Engineer: The target is a FeoA family protein from Bacillota, with this sequence: MALYELRKNQKCTIEKMPSNSLLQSLGLRQGIVVSVMSKQPFGGPIVVKVGNRSIAVDKDIAKNIEIKVVS

The starting minibinder is: MLSDEELDRRFERSLKLNEEIFRESKEKGEKPDEVGVVIRDPDDDEYALIFAVDLEDDEEVEEKIEELEKRSPHKAALMRRFVKRLKKILN

Backbone model:
């Protein structure tokens, strides 16, 4: 399932994502736990927590990150 | 490649959501160490805009903005706006 589909306050692990060193430097890499802090109700970006970072992620990127729900 | 106008539109949506979440997090005593934005370029495998900064590390912020300005003065202006707006929430 895609990161963009995760509900507010749910946690997930990243299963697959596009290779990109800049994304990895933000902490977005396979096996990392991410939670969705907020999202626009209609097609907008989401804000995710990755470690101690709060990152607004565009819909196009969030749709291309495969995740598994943890809680 | 995103036009400057479309990048501005997507950036403003991301900035507004960041402001909302940052304000809520600060009120709860859960302020993040770094904040950032990722915006994809649909016509290129590169990113239109990607950064994360510690708003309290002025040297890091300025270094990253200056580096971005070498590639795009427009994108650097967006990052300056991001920093300016979120810093207002810190105080």
């Amino acid at each position: 399932m895609a990161l963009y589909e995760l509900r507010k306050n749910q946690k997930c692990t990243i299963e697959k994502m596009p290779s990109n060193s800049l994304l990895q430097s933000l902490g977005l890499r396979q096996g990392i736990v991410v939670s969705v802090m907020s999202k626009q109700p209609f097609g907008g970006p989401i804000v995710v927590k990755v470690g101690n970072r709060s990152i607004a992620v565009d819909k196009d990127i969030a749709k291309n990150i495969e995740i598994k729900v943890v809680s | 490649m995103l036009s400057d106008e479309e990048l501005d539109r997507r950036f403003e949506r991301s900035l507004k959501l960041n402001e909302e979440i940052f304000r809520e997090s600060k009120e709860k005593g859960e302020k993040p160490d770094e904040v950032g934005v990722v915006i994809r370029d649909p016509d290129d495998d590169e990113y239109a805009l990607i950064f994360a900064v510690d708003l309290e590390d002025d040297e890091e912020v300025e270094e990253k903005i200056e580096e971005l300005e070498k590639r795009s003065p427009h994108k650097a202006a967006l990052m300056r706006r991001f920093v300016k707006r979120l810093k207002k929430i810190l105080n």

Analyst: All structures and effects here come from computational predictions of the interface, and none is measured.

Engineer: Binder Gly36, in the first strand, makes backbone hydrogen bonds with target Ser54 and Ala56. What happens to predicted binding in the Gly36Ala variant?

Analyst: It likely goes down, so glycine stays. Alanine keeps those bonds and packs against target Ile55, but binder Glu34 loses its backbone bond to target Asn52. Even a methyl group may disturb the fit between the paired strands.

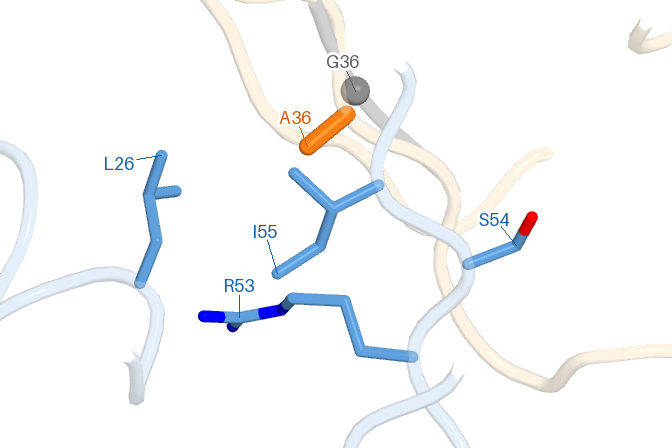
Gly36Ala near target Ser54 and Ile55, with the old side chain gray, the new one orange and target residues blue. In every panel, a dashed line is a polar contact in that particular model; the text goes by what most predictions agree on, which may be fewer bonds.

Engineer: Binder Val38 continues the backbone pairing with target Ala56 and Asp58, and rests against Leu23 and Ile61. How does Val38Ile change predicted binding?

Analyst: It is expected to leave binding about as is, and valine stays. Isoleucine also reaches target Leu26 and Ile55, but the extra hydrophobic contact brings no evident benefit.

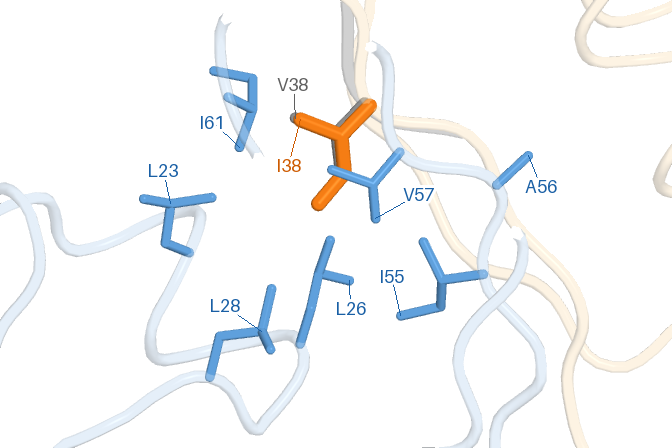
Val38Ile among target Leu23, Leu26, Ile55 and Ile61.

Engineer: Asp33Arg/Val38Phe changes that valine along with binder Asp33, a loop residue hydrogen bonded to target Asn52. Is this binder predicted to be stickier?

Analyst: No, it is predicted to be far less sticky, and is dropped. The binder cannot be placed reliably, so its new contacts are unknown. Phenylalanine may be too bulky here, but either substitution could be responsible.

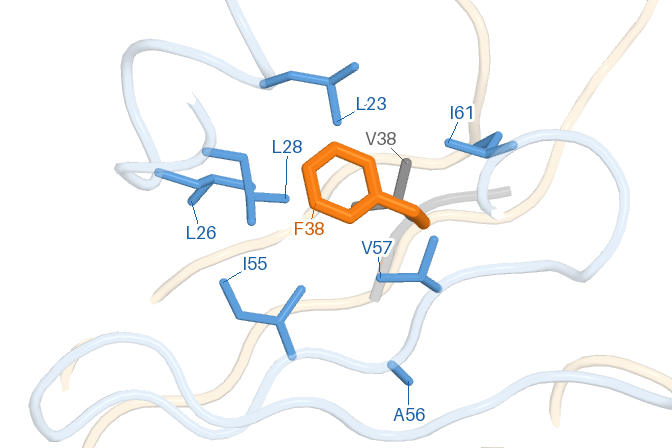
Val38Phe with target Leu23, Leu26, Ile55 and Ile61.

Engineer: Binder Asn18, in the first helix, only grazes target Val47, Ser54 and Ala56. Predict the consequence of Asn18Leu for target engagement.

Analyst: Stronger engagement is predicted, and this becomes the current lead. Leucine settles against target Val47 and Ala56. These nonpolar side chains probably suit it better than they suit an amide that needs hydrogen bond partners.

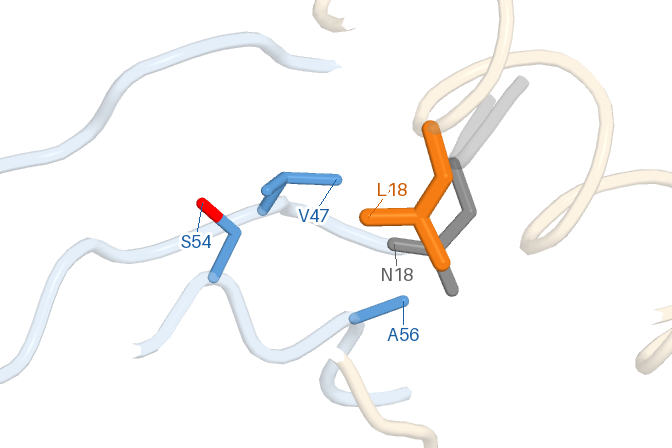
Asn18Leu beside target Val47, Ser54 and Ala56.

Engineer: Would you expect Val38Asn, replacing the binder valine against target Leu23 and Ile61, to loosen the hold?

Analyst: Yes, the predicted hold loosens greatly, so valine stays. Asparagine preserves the backbone pairing and touches target Val57 and Ile61, but loses Leu23. Burying a polar group in this hydrophobic patch is probably costly, even with the strands still paired.

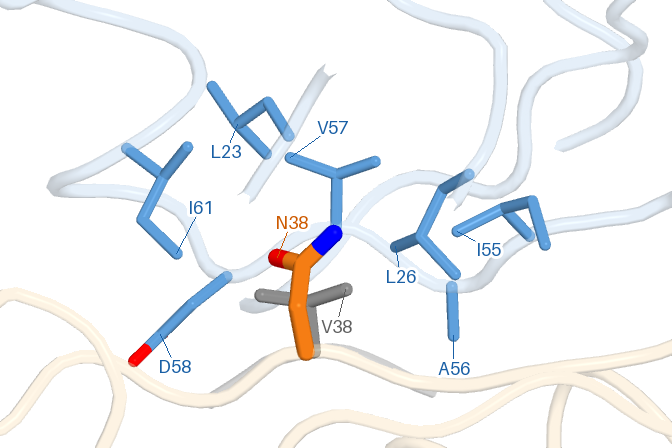
Val38Asn near target Leu23, Val57 and Ile61.

Engineer: Val35Asp/Val38His alters the same position plus binder Val35, which lightly contacts target Ser54 and Ile55. What happens to modelled binding?

Analyst: It likely falls sharply, and the current lead stands. No dependable bound arrangement emerges. Replacing both valines with polar residues may upset the strand or its packing, though their effects cannot be separated.

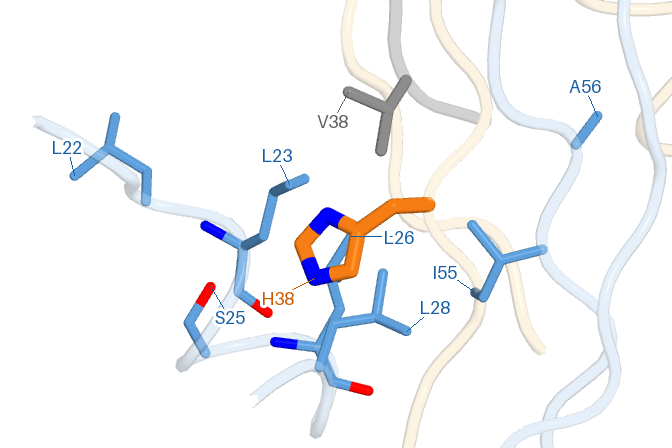
Val38His laid onto the earlier design's pose, near target Leu23, Leu26 and Ile55.

Engineer: Binder Pro32 sits in a loop against target Ser54. Briefly, how should Pro32Leu change binding?

Analyst: Predicted binding is about the same, and proline stays. Leucine only skims target Met37 and Ser54. Binder Asp33 loses its contacts with target Asn52 while binder Val38 gains target Leu26, so the changes may offset each other.

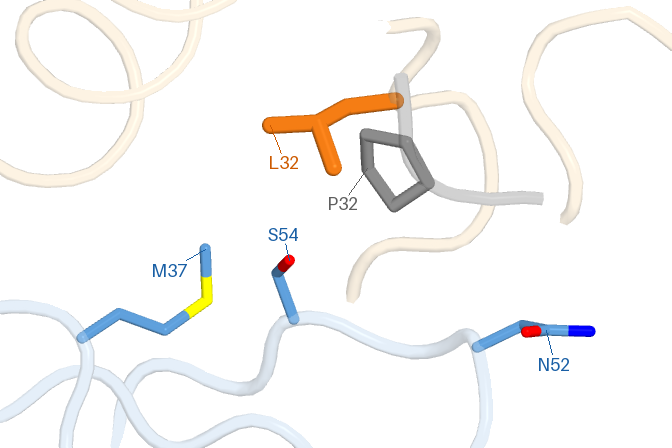
Pro32Leu near target Met37, Asn52 and Ser54.

Engineer: Binder Leu17, in the first helix, lies across target Ser38 to Gln40 and Pro45 to Val47. Binder Ile50, in the second strand, touches target Leu22 and Leu26. Is Leu17Gly/Ile50Phe predicted to be stickier?

Analyst: Yes, stickier by prediction, and both substitutions enter the current lead. Phenylalanine spans target Leu22, Leu23 and Leu26. Glycine gives up most of leucine's packing, but hydrogen bonds appear from binder Arg13 to the target Pro41 backbone and from binder Glu20 to target Gln40. The ring may cover the leucines better, or glycine may let the helix settle differently; neither can take the credit alone.

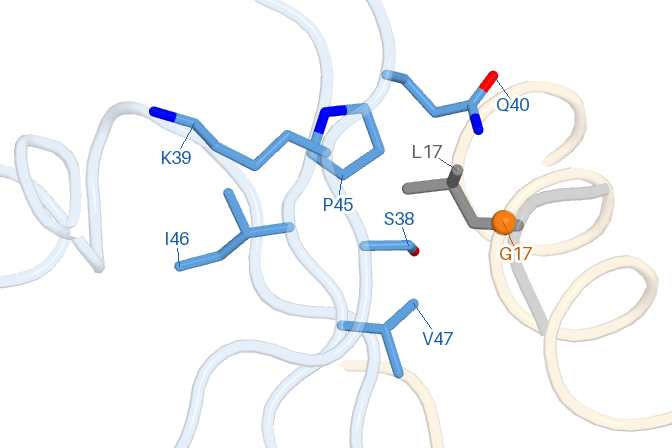
Leu17Gly facing target Ser38, Gln40, Pro45 and Val47.

Engineer: Predict the consequence for engagement of Phe50Met, replacing the binder ring on target Leu22, Leu23 and Leu26.

Analyst: Weaker engagement is expected, so phenylalanine stays. Methionine retains target Leu22 and Leu26 but misses Leu23. A broad, rigid ring seems to cover this helical surface better than a flexible chain.

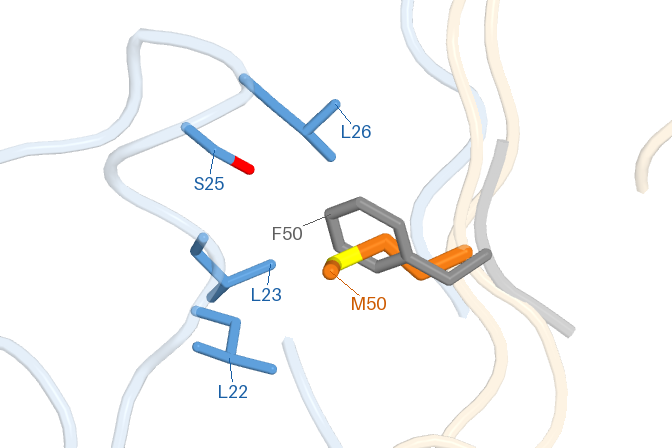
Phe50Met against target Leu22, Leu23 and Leu26.

Engineer: Binder Ile21, in the first helix, contacts target Met37, Ser38 and Val47. Would you expect Ile21Val to loosen the hold?

Analyst: No, the predicted hold tightens, making this the current lead. Valine keeps target Met37 and Val47, and the backbone of binder Gly17 now hydrogen bonds to target Ser38. Trimming the side chain may let the helix approach closely enough for that bond.

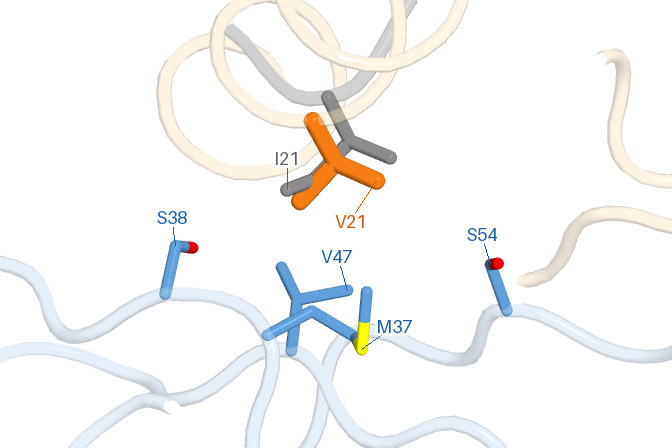
Ile21Val beside target Met37, Ser38 and Val47.

Engineer: Binder Arg13 bonds to the target Pro41 backbone and leans on Pro45, while binder Ser14 scarcely reaches target Pro45 and Ala56. What happens to predicted binding with Arg13Gln/Ser14Tyr?

Analyst: It likely goes down, and neither is kept. Tyrosine packs against target Pro45 and Ala56 to Asp58, while glutamine keeps Pro45 without the Pro41 bond. The salt bridge from binder Arg10 to target Asp60 and the bond from binder Gly17 to target Ser38 also disappear. These polar losses may outweigh the added packing.

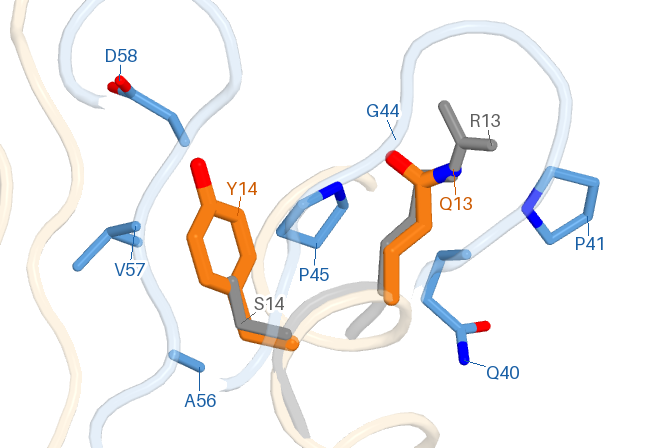
Arg13Gln/Ser14Tyr near target Pro41, Pro45, Ala56 and Asp58.

Engineer: Binder Gly17 bonds to target Ser38, and binder Val37, in the first strand, brushes target Ala56. How does Gly17Ile/Val37Glu change computed binding?

Analyst: It is predicted to erode binding, so the current lead stands. Isoleucine touches target Gln40 and Pro45 but loses the Ser38 bond, and glutamate hardly meets the target. Binder Arg10 and Arg13 lose their polar links too. Bulk at position 17 may displace the helix, although the glutamate could also contribute.

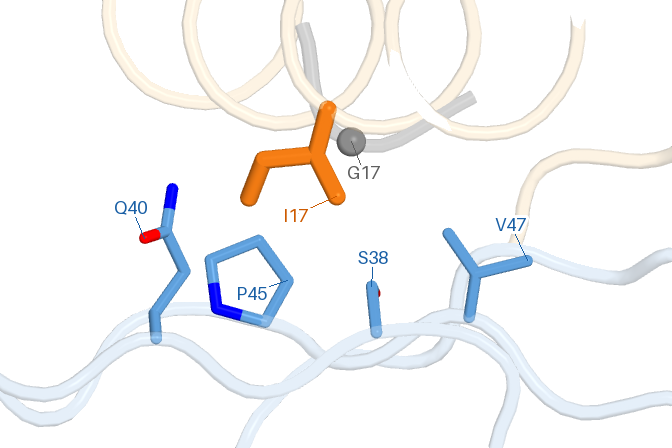
Gly17Ile facing target Ser38, Gln40 and Pro45.

Engineer: In the current lead, binder Val38 pairs with the target strand and touches target Ile61. Is Val38Ile predicted to make this version stickier?

Analyst: No, it is predicted to be less sticky, and valine stays. Isoleucine again contacts target Leu23, Leu26, Ile55 and Ile61, but binder Phe50 loses target Leu23. This substitution was neutral when binder position 50 held isoleucine, so the larger residues may now compete for the same patch.

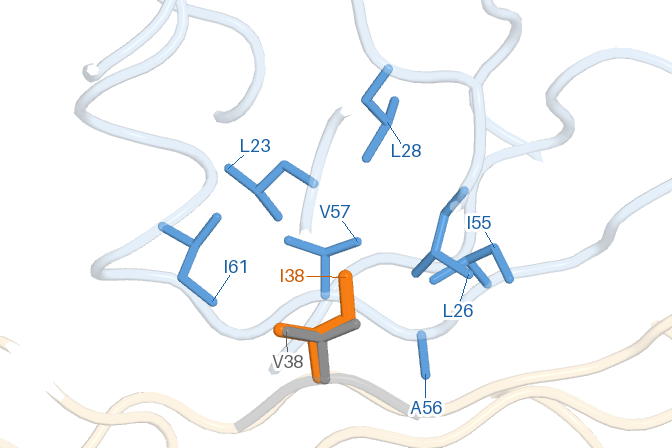
Val38Ile surrounded by target Leu23, Leu26, Ile55 and Ile61.

Engineer: Binder Ala52, in the second strand, makes only glancing contact with target Leu26 and Ile55. Predict the consequence of Ala52Glu for engagement.

Analyst: Essentially no change is predicted, so the current lead stands. Glutamate packs against target Leu26 and Arg53 and forms a salt bridge with the latter. Binder Glu34 already pairs with that arginine, which may leave little for another acid to add.

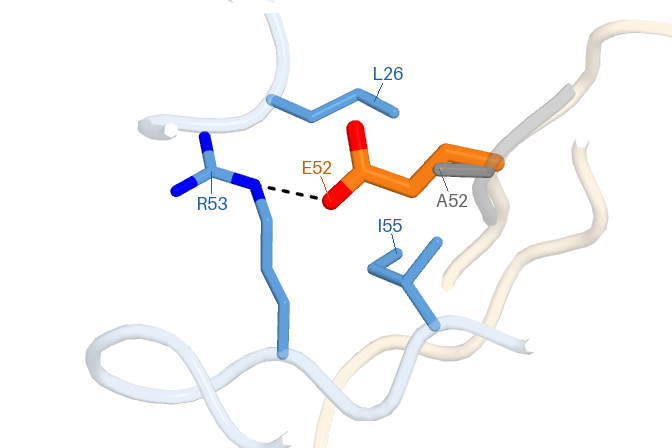
Ala52Glu near target Leu26, Arg53 and Ile55.

Engineer: Besides that salt bridge, binder Glu34 makes backbone bonds with target Asn52 and Ser54. Binder Ser14 just grazes target Pro45 and Ala56. Would you expect Ser14Leu/Glu34Phe to loosen the hold?

Analyst: Yes, the modelled hold loosens greatly, and the pair is dropped. Leucine meets target Pro45, Ala56 and Val57, and phenylalanine meets Leu26, Arg53 and Ile55. However, the salt bridge and the bond to target Asn52 vanish, as does binder Gly17's bond to target Ser38. The added hydrophobic contact apparently cannot compensate, though the blame cannot be divided.

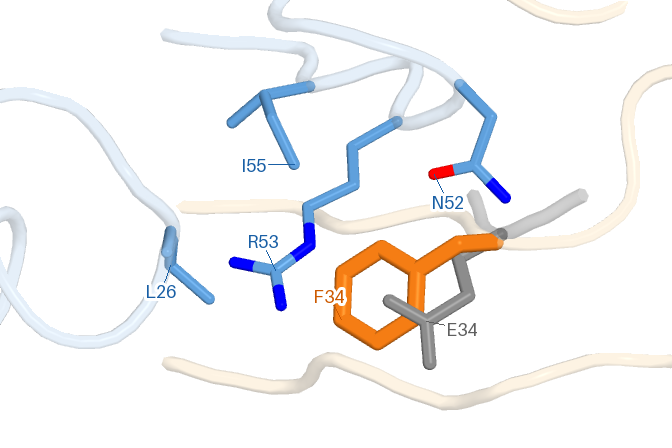
Glu34Phe beside target Leu26, Asn52, Arg53 and Ile55.

Engineer: What happens to predicted binding with Ser14His, changing only that binder serine at the edge of target Pro45 and Ala56?

Analyst: It likely stays put, and serine is retained. Histidine packs against target Pro45 and Ala56 to Asp58, and bonds to the Asp58 backbone. Binder Arg10 loses its salt bridge to target Asp60, and binder Asp33 its backbone bond to target Asn52, so gains and losses may cancel.

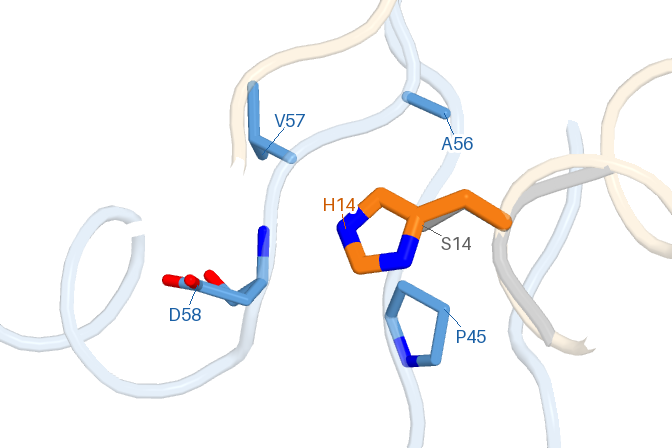
Ser14His near target Pro45, Ala56, Val57 and Asp58.

Engineer: Binder Ile39, in the first strand, has only marginal contact with target Asp58 and Ile61. How should Ile39Asn change binding?

Analyst: It erodes predicted binding, so isoleucine stays. Asparagine hydrogen bonds to target Asp58, which also gains a salt bridge from binder Arg10. Yet binder Gly17, Asp33 and Phe50 each lose an interaction with the target. Such scattered losses suggest that isoleucine helps maintain the binder's own shape.

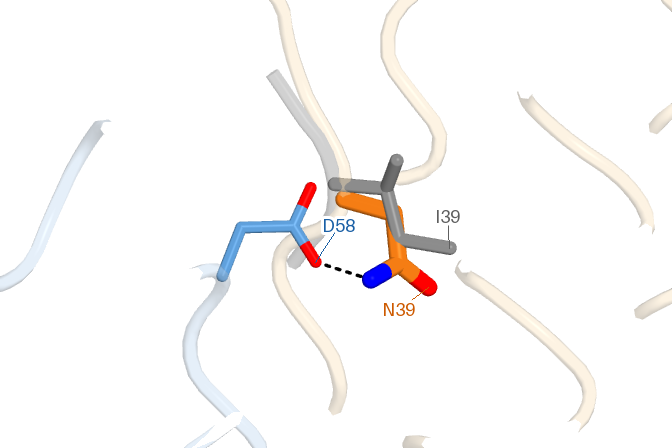
Ile39Asn next to target Asp58.

Engineer: Binder Val21 touches target Met37 and Val47. Binder Tyr47, in a loop, hydrogen bonds to target Asn20 and covers Leu22, Leu23 and Ile61. Is Val21Ile/Tyr47Val predicted to be stickier?

Analyst: No, far less sticky by prediction, and neither is kept. The new valine barely reaches target Asn20 and Leu22. Isoleucine regains target Ser38, while binder Gly17 loses its bond there. Undoing the earlier gain at position 21 and removing the tyrosine's broad coverage probably both contribute.

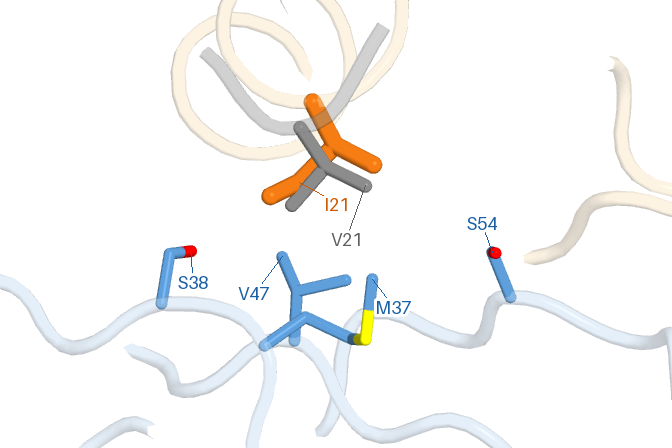
Val21Ile beside target Met37, Ser38 and Val47.

Engineer: Binder Glu34 pairs with the target strand and forms a salt bridge with target Arg53, while binder Ala52 skims target Leu26 and Ile55. Predict the consequence of Glu34Arg/Ala52Glu for engagement.

Analyst: Stronger engagement is predicted, and both join the current lead. Binder Glu52 takes over the salt bridge to target Arg53 and packs against Leu26 and Ile55. Binder Arg34 keeps the backbone bonds and lies against target Arg53 despite their like charges. Ala52Glu alone was neutral, so the change at position 34 matters here, perhaps by removing competition between the acids. The contacts do not explain why arginine itself suits the site, and its effect alone is unknown.

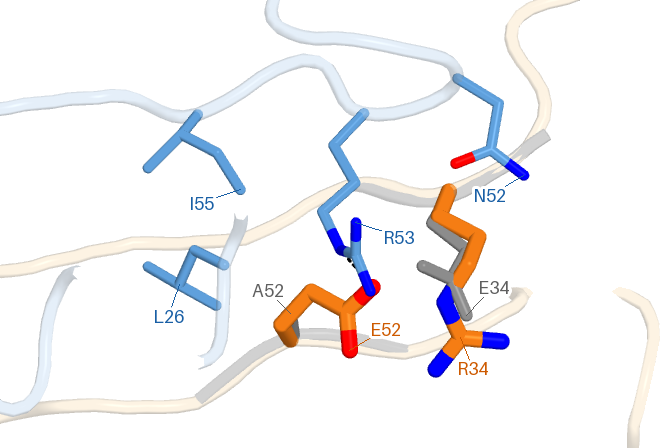
Glu34Arg/Ala52Glu around target Leu26, Asn52, Arg53 and Ile55.

Engineer: Which design is best overall?

Analyst: The one carrying Leu17Gly/Asn18Leu/Ile21Val/Glu34Arg/Ile50Phe/Ala52Glu. It is predicted to bind far better than the starting design, with a confidently modelled interface. Its sequence is: MLSDEELDRRFERSLKGLEEVFRESKEKGEKPDRVGVVIRDPDDDEYALFFEVDLEDDEEVEEKIEELEKRSPHKAALMRRFVKRLKKILN

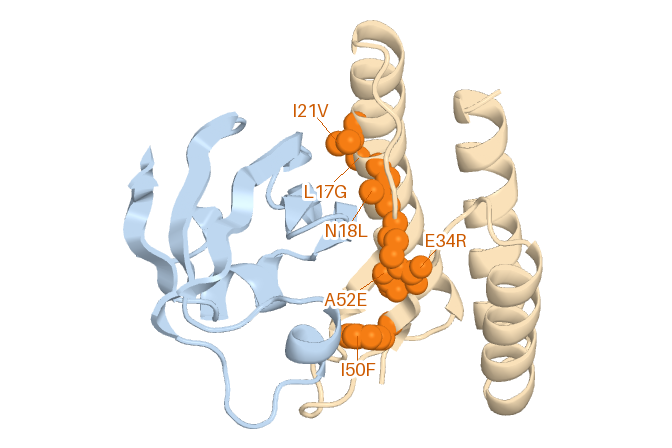
The final complex, with the target pale blue, the binder pale orange and side chains that differ from the start as orange spheres.

Engineer: What does this target want from a binder?

Analyst: The predictions favor a binder strand whose positions 34, 36 and 38 pair with the target backbone from Asn52 to Asp58, with glycine at 36 and valine at 38. Beside it, aromatic binder residues Tyr47 and Phe50 cover the hydrophobic patch of target Leu22, Leu23, Leu26 and Ile61.

On the binder helix, they favor leucine at 18 against target Val47 and Ala56, and a compact valine at 21, with Gly17 close to target Ser38. Polar links complete the interface: binder Arg10 to target Asp60, binder Arg13 to the target Pro41 backbone, and binder Glu52, accompanied by Arg34, to target Arg53.

They disfavor polarity at binder positions 38 and 39, extra bulk at 21, 36 or 38, and giving up the aromatic rings. Larger residues at position 14 show no benefit in these variants, a reminder to weigh each new contact against those it displaces.